User: The target is a bacterial YCII-related domain-containing protein.

Target sequence: MKQYLLSVHDVEGAPTPSDEETQIMFRETGRIIDDMRAAGAWVFAGGLTSPDSATVVRVENGATSMSDGPFAETKEHIAGFWVIKCADLDAALAWAERCAAACGPVEVRPFDDLSQA

Starting antibody Fv: VH: QVQLQQSGPRLVRPSQTLSLTCAISGDTFYYFAIDDSWIRQSPSRGLEWLGRTLYNGGWSNDYAVSVKSRITVNPDTSRNQFTLQLNSVTPEDTALYYCARTPRFFGRHRPTYWGQGTLVTVSS VL: QSALTQPASVSGSPGQSITISCTGTSSDGVNVASASWYQQHPDKAPKVLLYDVKKRRSGVSSRFSGSKSGNTASLTISGLQAEDQADYHCSSKTSSGLRVFGGGTKLTVL

Structure prediction before any mutation:
């Protein structure tokens, strides 16, 4: 079994979905998570706070500094993710297709082979 | 729509256990995580978060330091409920108690649903 | 004493903008990185206005906006209206991840 990160990104300034749209998304995502667990594919999932709540920590010449905001200054930022395990990339893309239908575009990235014992 | 209905006694004597139940209806959704919390409000303390039961791939609990030794929050998924148990109450526990559910789904979709509130009086 | 400091009251006239501050204390390990704002009318449960500093809940007017600078979060209400008269609470988390509330701010619309 190989591990994959399926990440969802938010676009800064996009309109907030309605309560109805949000409830549909929650329902569909929950069904996907139940199916992942039933198939033994689920490892972990999480949602992240907005980039305005981020802090960047740097250490330069032994001195620590901290600054508000995201590391990358982009309009698109990670908003949430699943970590799944499955046989190969084709299986991961099948899960990602379902996730993308519910949540919008999903980026699929394999974990380093060190996680494959 | 999602509704949280609280139940439990309104009068509790000092040294007894305060027990409240929060029943959730209209919630047919699944979430990355579910934060089921209890909050109380009094004139002297304002809003005070007491604790939660959290589902995020597994169940865990977090409790405010001020009540940690006396509090238990338990989920009851078969009844779509969660409960508060607060042991050894004193008159300082007199407050309006709220339950709240916050589904956690990405950093942008965080509705919080509140119960109607239960005024609990602890009197000696 | 709350670990999040808010002014006890603020006031404004209809049409004006007002700002309510919420400052975490470093001694309590409280920061405003995930600050939330709640509106509470008399005899009602608190209602979430903003979460994660500046994200508005669906159905909340764009007259409500949020920001932070350092360890201070701010709620700004523009175009003040009579129905904005309420108590406003900020909330955030301790360094250990426990939720805390500020002492609340009573907004009076003159």
């Amino acid at each position: 079994m190989k591990q994959y990160l399926l990440s969802v990104h938010d676009v800064e300034g996009a309109p907030t979905p309605s309560d109805e749209e949000t409830q549909i998304m929650f329902r569909e995502t929950g069904r996907i998570i139940d199916d992942m667990r039933a198939a033994g594919a689920w490892v972990f999932a999480g949602g992240l706070t907005s980039p305005d709540s981020a802090t960047v920590v740097r250490v330069e010449n032994g001195a620590t500094s901290m600054s508000d905001g995201p590391f990358a200054e982009t309009k698109e930022h990670i908003a949430g993710f699943w970590v799944i395990k499955c046989a190969d990339l084709d299986a991961a893309l099948a899960w990602a297709e379902r996730c993308a239908a519910a949540c919008g575009p999903v980026e699929v990235r394999p974990f380093d082979d060190l996680s494959q014992a | 729509q999602v509704q949280l209905q609280q139940s439990g006694p309104r009068l509790v004597r000092p040294s007894q256990t305060l027990s409240l139940t929060c029943a959730i209806s209209g919630d047919t959704f699944y979430y990355f995580a579910i934060d089921d919390s209890w909050i109380r409000q009094s004139p002297s303390r304002g809003l005070e978060w007491l604790g939660r039961t959290l589902y995020n791939g597994g169940w865990s609990n977090d409790y405010a330091v001020s009540v940690k030794s006396r509090i238990t929050v338990n989920p009851d998924t078969s009844r779509n409920q969660f409960t508060l148990q607060l042991n050894s109450v004193t008159p300082e526990d007199t407050a309006l108690y709220y339950c709240a559910r916050t589904p956690r789904f990405f950093g942008r979709h965080r509705p919080t649903y509140w119960g109607q509130g239960t005024l609990v009086t602890v009197s000696s | 004493q709350s670990a999040l400091t808010q002014p006890a009251s603020v006031s404004g006239s209809p049409g004006q903008s007002i700002t309510i501050s919420c400052t975490g204390t470093s001694s309590d390990g409280v920061n405003v990185a995930s600050a939330s704002w709640y509106q509470q009318h008399p005899d009602k449960a608190p209602k979430v206005l903003l979460y994660d500093v500046k994200k508005r809940r669906s159905g909340v007017s764009s007259r409500f906006s949020g920001s932070k600078s350092g360890n201070t979060a701010s709620l700004t209400i523009s175009g003040l209206q009579a129905e904005d008269q309420a108590d406003y609470h900020c909330s955030s988390k301790t360094s250990s991840g426990l939720r805390v509330f500020g002492g609340g701010t009573k907004l009076t619309v003159l």

Model: All structures and outcomes here come from computation, not from experiment.

User: Numbering the heavy chain (HC) and light chain (LC) each sequentially, what do HC tyrosine 31 to histidine and phenylalanine 106 to methionine do?

Model: The modelled interface improves, making this the working design. The starting antibody has no reliable placement. Now HC His31 hydrogen-bonds to target Asp34, and HC Met106 lies against target Val8, Gly80, Phe81 and Trp82, a nonpolar patch that plausibly suits flexible methionine. Either mutation could be responsible.

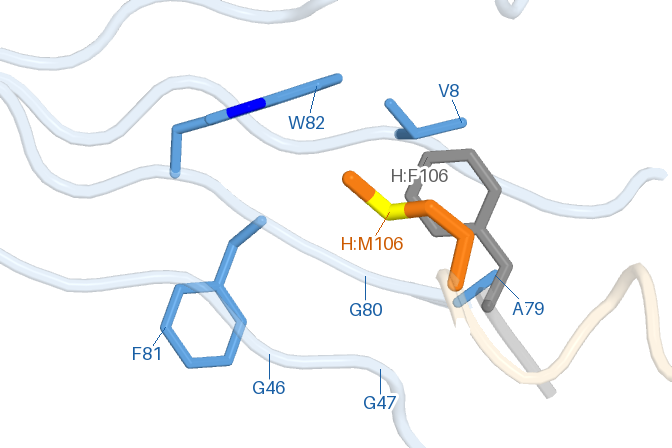
HC phenylalanine 106 (gray) to methionine (orange), with target Val8, Gly80, Phe81 and Trp82 (blue). Here and below, any dashes link polar atoms that lie close in one sampled model; a bond that most other predictions lack is treated as absent in the text.

User: What about HC phenylalanine 105 to glutamine, HC histidine 109 to arginine and LC aspartate 52 to histidine?

Model: The modelled interface deteriorates sharply. In the working design, HC Phe105 and His109 both cover target Phe26, and LC Asp52 meets target Ser50. The variant cannot be placed with confidence, so lost ring packing is only a possible cause.

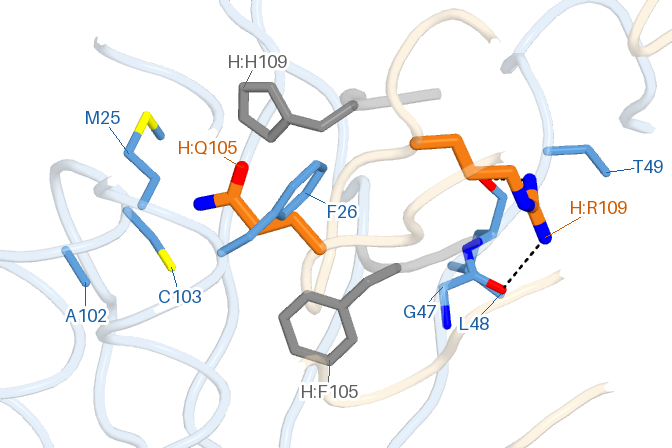
HC phenylalanine 105 to glutamine and histidine 109 to arginine, with target Met25 and Phe26.

User: And HC arginine 108 to serine with LC lysine 54 to glutamate?

Model: This pair makes the modelled interface deteriorate. The salt bridges from HC Arg108 to target Asp10 and from LC Lys54 to target Glu12 disappear. Serine still hydrogen-bonds to Asp10, but the antibody shifts and HC His31 loses its bond to target Asp34. These acidic residues may prefer positive partners.

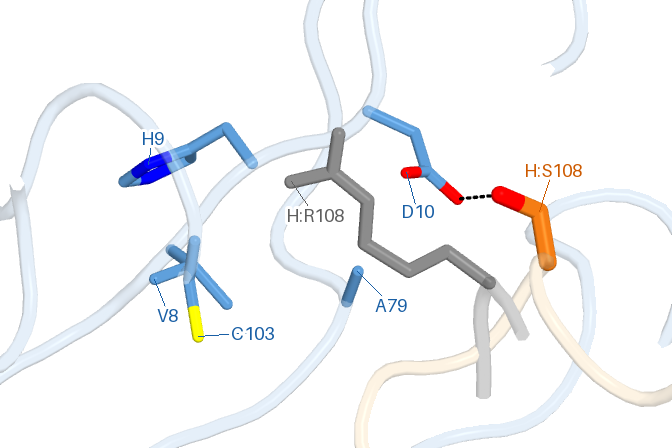
HC arginine 108 to serine, with target Val8, Asp10 and Cys103.

User: How do HC histidine 31 to isoleucine, HC tyrosine 113 to leucine and LC tyrosine 51 to alanine fare?

Model: The modelled interface deteriorates greatly, leaving no dependable arrangement. Isoleucine's side chain cannot replace histidine's hydrogen bond to target Asp34. The two tyrosines only graze the target beforehand, though they might support the antibody's loops.

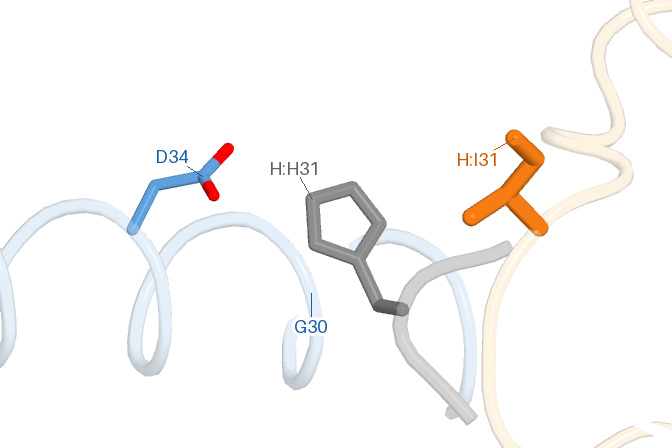
HC histidine 31 to isoleucine, overlaid on the earlier pose, with target Gly30 and Asp34.

User: What follows from HC phenylalanine 32 to tyrosine, HC alanine 33 to phenylalanine and LC valine 32 to isoleucine?

Model: The modelled interface improves, and all three are kept. HC Tyr32 trades packing against target Phe26 and Thr29 for Ile33, and takes over the Asp34 hydrogen bond from HC His31. HC Phe33 reaches target Ile33, Ala45 and Gly46, where alanine had no lasting contact. LC Ile32 stays out of contact, so the HC pair seems the likelier cause.

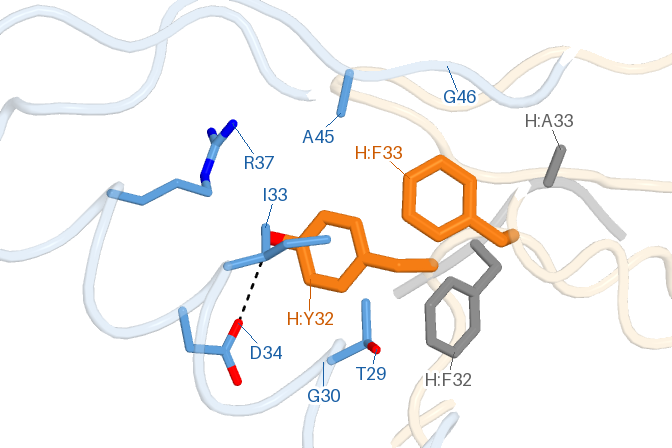
HC phenylalanine 32 to tyrosine and alanine 33 to phenylalanine, with target Ile33, Asp34 and Ala45.

User: What about HC phenylalanine 33 to histidine, HC methionine 106 to asparagine and LC lysine 54 to tryptophan?

Model: The modelled interface deteriorates severely, and no convincing pose emerges. Both HC mutations put polar groups where nonpolar side chains met target residues such as Ile33 and Trp82, which is probably costly. LC Lys54 has no stable contact at this stage, but tryptophan's bulk could also interfere.

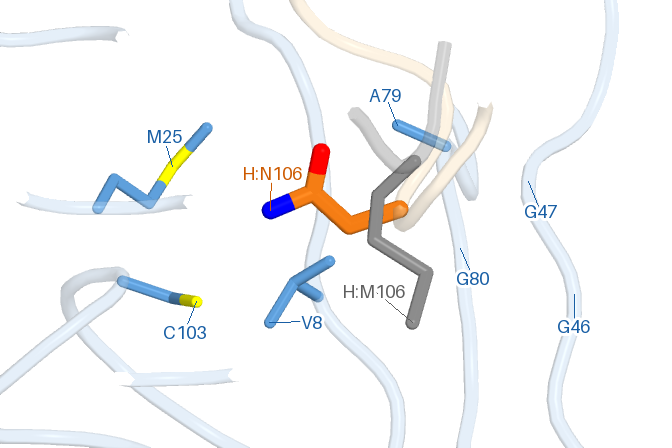
HC methionine 106 to asparagine, with target Val8, Met25 and Gly80.

User: And HC proline 103 to tyrosine, HC arginine 108 to phenylalanine and LC alanine 33 to glycine?

Model: With these the modelled interface improves, giving a new working design. HC Tyr103 rests on target Phe26, as proline did. HC Phe108 exchanges arginine's hydrogen bonds for broader packing over target Val8, His9, Asp10, Met25 and Ala79. LC Gly33 loosens its contact with target Ser53, while HC Phe105 gains target Trp82. No single mutation can take the credit.

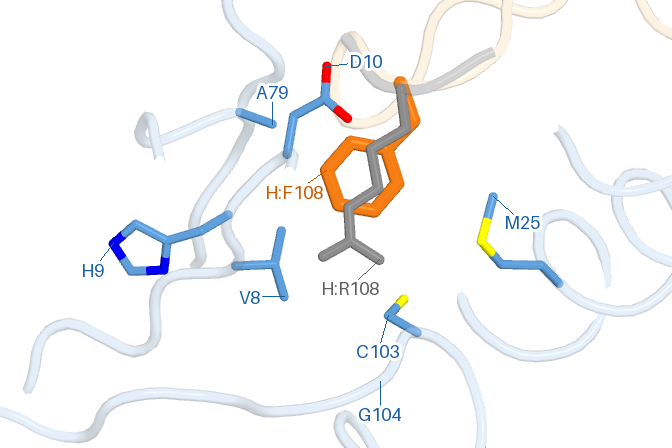
HC arginine 108 to phenylalanine, with target Val8, Asp10, Met25 and Ala79.

User: What happens with HC glycine 57 to serine and phenylalanine 108 to arginine?

Model: The modelled interface is essentially unchanged, so the working design keeps HC Gly57 and Phe108. Either residue at HC 57 just brushes target Arg37. Arginine packs less widely but regains a hydrogen bond to the backbone of target Cys103. This suggests the previous gain owes little to phenylalanine.

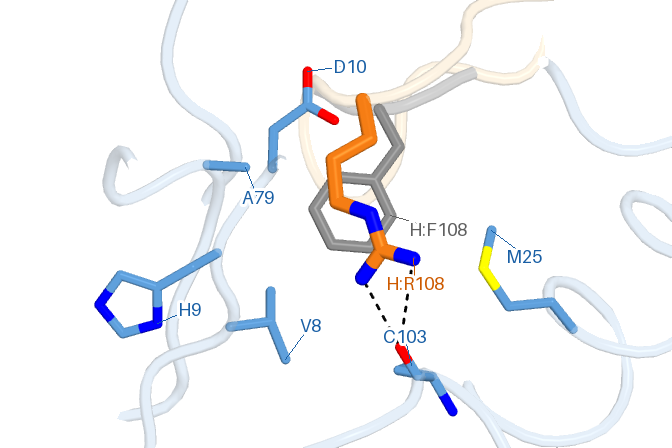
HC phenylalanine 108 to arginine, with target Asp10, Ala79 and Cys103.

User: How about HC phenylalanine 105 to valine and proline 111 to alanine?

Model: The modelled interface improves, and both carry forward. HC Val105 keeps target Phe26 and swaps Thr29 and Trp82 for Thr22 and Met25. HC Ala111 keeps target Thr22 and swaps Phe26 for Asp19. Elsewhere, HC Asp27 gains a salt bridge to target Arg27, though HC Tyr32 loses its bond to target Asp34. Smaller nonpolar residues may let the loop settle against this helical surface.

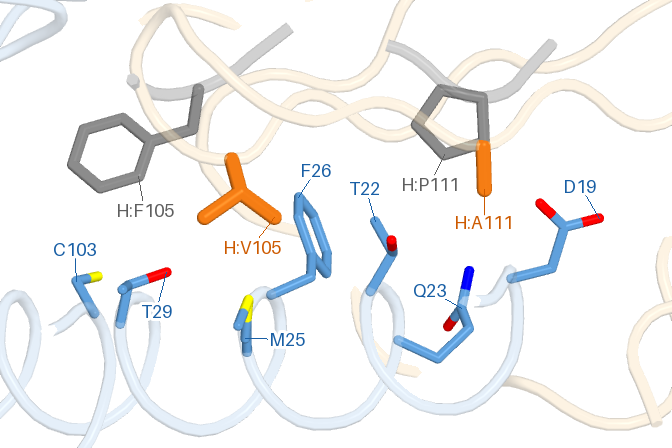
HC phenylalanine 105 to valine and proline 111 to alanine, with target Asp19, Thr22, Met25 and Phe26.

User: What of HC glycine 57 to lysine, HC arginine 104 to tyrosine and LC aspartate 52 to alanine?

Model: The modelled interface holds roughly level, and none is adopted. HC Lys57 contacts target Arg37, but their like charges may cancel any benefit. HC 104 only skims target Phe26 either way, and LC Ala52 eases off target Ser50 at no evident cost.

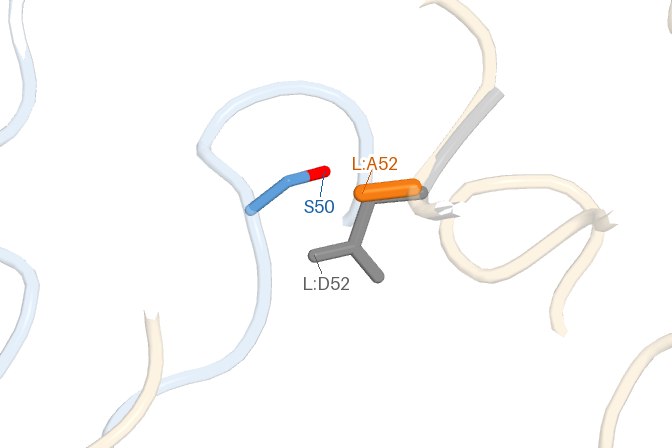
LC aspartate 52 to alanine, with target Ser50.

User: And HC tyrosine 32 to valine, HC glycine 107 to serine and LC asparagine 31 to aspartate?

Model: Here the modelled interface deteriorates steeply. HC Val32 loses tyrosine's hydrogen bond to target Arg37 and most of its packing. HC Ser107 contacts target Gly47 and Leu48, giving up glycine's backbone hydrogen bond with target Ala79. Either loss could matter, while LC 31 remains marginal.

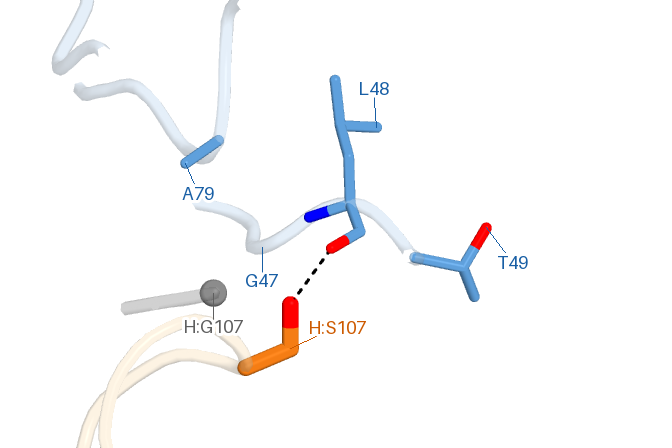
HC glycine 107 to serine, with target Gly47, Leu48 and Ala79.

User: What do HC phenylalanine 29 to leucine, HC phenylalanine 108 to aspartate and LC glycine 33 to lysine do?

Model: The modelled interface deteriorates. HC Asp108 loses the ring's packing and puts a negative charge beside target Asp10, a likely repulsion. HC Leu29 retains target Arg27 but loses Phe26 and Gly30. A new salt bridge from LC Lys33 to target Asp68 apparently cannot compensate.

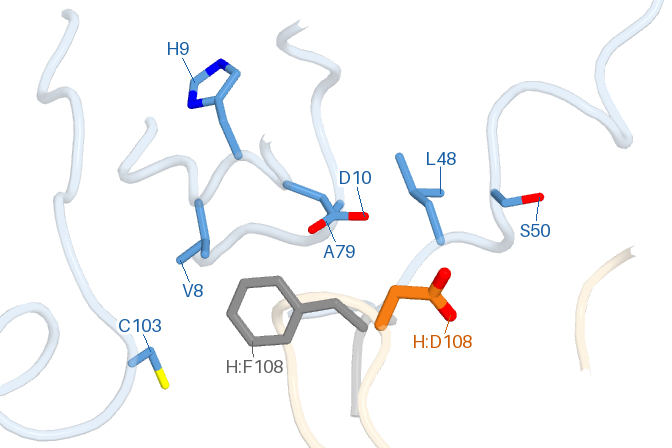
HC phenylalanine 108 to aspartate, with target Val8, Asp10 and Ala79.

User: How does a design with HC glycine 107 to valine, LC glycine 33 to asparagine and LC serine 58 to aspartate fare?

Model: Its modelled interface deteriorates badly. Like serine, HC Val107 meets target Gly47 and Leu48 and loses the backbone bond with Ala79. LC Asn33 replaces a hydrogen bond to target Ser50 with one to target Asp52, and LC 58 still touches target Ser18. The recurring loss at Ala79 suggests that a side chain at HC 107 displaces the loop.

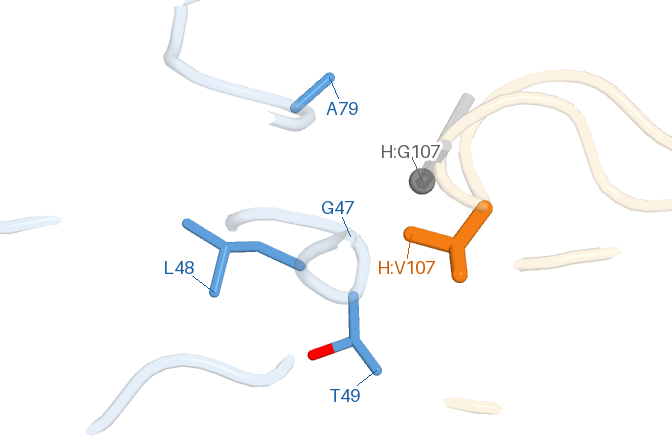
HC glycine 107 to valine, with target Gly47, Leu48 and Ala79.

User: What about LC asparagine 31 to serine and serine 34 to tyrosine?

Model: The modelled interface stays about the same, and the working design stands. LC Ser31 drops a faint contact with target Ser53, while LC Tyr34 adds packing against target Thr49 and Ser53. The contacts do not explain why this brings no gain.

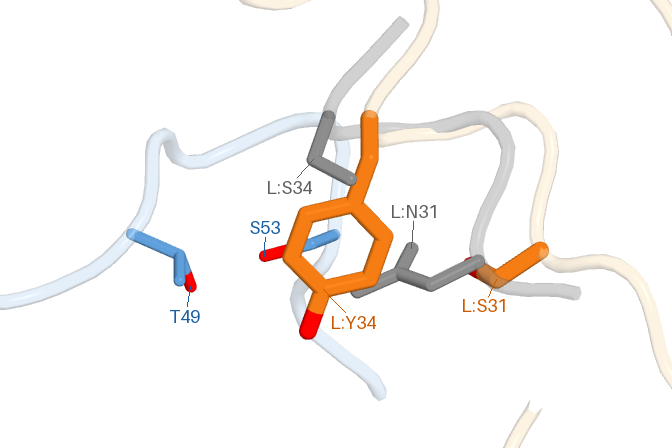
LC serine 34 to tyrosine and asparagine 31 to serine, with target Thr49 and Ser53.

User: And HC histidine 31 to serine, valine 105 to tyrosine and glycine 107 to leucine?

Model: Together they make the modelled interface deteriorate. HC Ser31 loses histidine's hydrogen bonds to target Gly30 and Asp34, although HC Tyr105 adds target Pro17. HC Leu107 forfeits the bond with target Ala79 and covers Gly80, Phe81 and Trp82, seemingly crowding out HC Met106, which loses the first two.

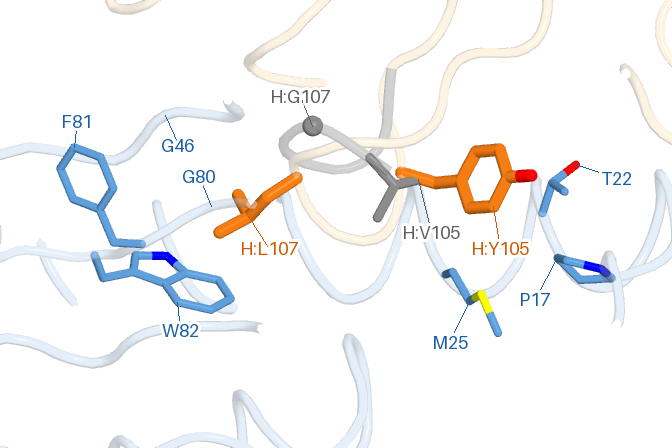
HC valine 105 to tyrosine and glycine 107 to leucine, with target Pro17, Gly80, Phe81 and Trp82.

User: What comes of HC threonine 28 to serine, tyrosine 30 to serine and phenylalanine 108 to arginine?

Model: The modelled interface improves, and all three are kept. HC Ser28 and Ser30 touch target Arg27 and Phe26 respectively, where their predecessors had no persistent contact, though HC Asp27 loses its salt bridge. HC Arg108 preserves the ring's packing, forms a salt bridge with target Asp10 and hydrogen-bonds to the backbone of target His9 and Cys103. Restoring arginine brought no gain earlier, so the serines or the changed surroundings may matter.

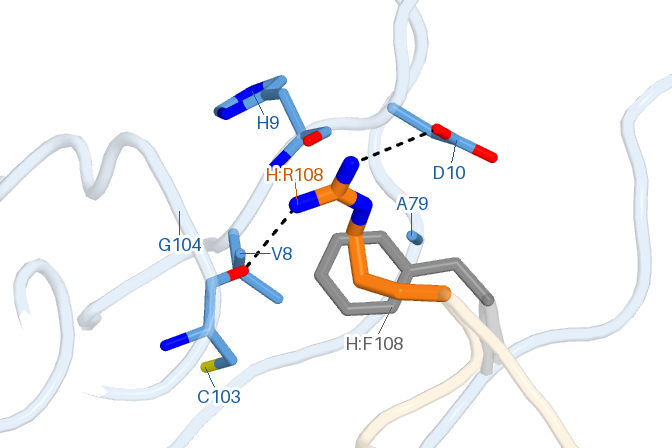
HC phenylalanine 108 to arginine, with target His9, Asp10 and Cys103.

User: Which design is best overall?

Model: This last one, whose modelled interface improves greatly on the start and is predicted with confidence.

Final sequence: VH: QVQLQQSGPRLVRPSQTLSLTCAISGDSFSHYFIDDSWIRQSPSRGLEWLGRTLYNGGWSNDYAVSVKSRITVNPDTSRNQFTLQLNSVTPEDTALYYCARTYRVMGRHRATYWGQGTLVTVSS VL: QSALTQPASVSGSPGQSITISCTGTSSDGVNIGSASWYQQHPDKAPKVLLYDVKKRRSGVSSRFSGSKSGNTASLTISGLQAEDQADYHCSSKTSSGLRVFGGGTKLTVL

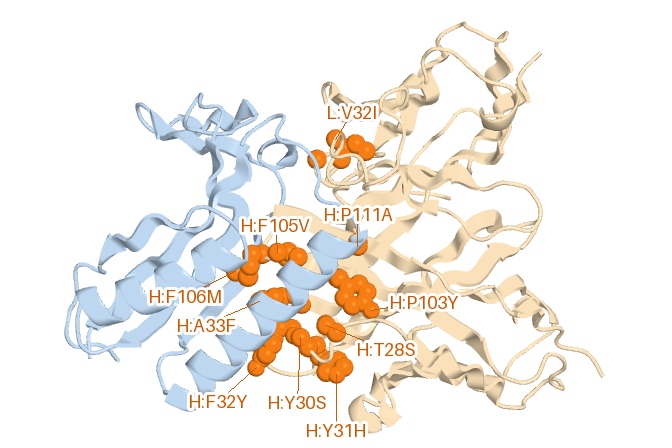
The final complex, with the target pale blue, the antibody pale orange and side chains that differ from the start as orange spheres.

User: What does this target want from a binder?

Model: The predictions favor a nonpolar core supplied by the third HC loop. Flexible HC Met106 sits against target Phe81 and Trp82, HC Tyr103, Val105 and His109 cover the helix around target Met25 and Phe26, and small HC Ala111 meets target Thr22. HC 108 appears to need a large side chain: phenylalanine serves, and arginine also complements target Asp10.

In the first HC loop, they favor aromatic Tyr32 and Phe33 around target Ile33, with the tyrosine hydrogen-bonding to target Asp34 and Arg37. LC Lys54, Lys55, Arg57 and Lys68 pair with acidic target residues.

They disfavor polar replacements at HC 33, 105 and 106, serine or aspartate at HC 108, and every tested replacement for HC Gly107. Because the mutations come in groups, each of these preferences remains an inference.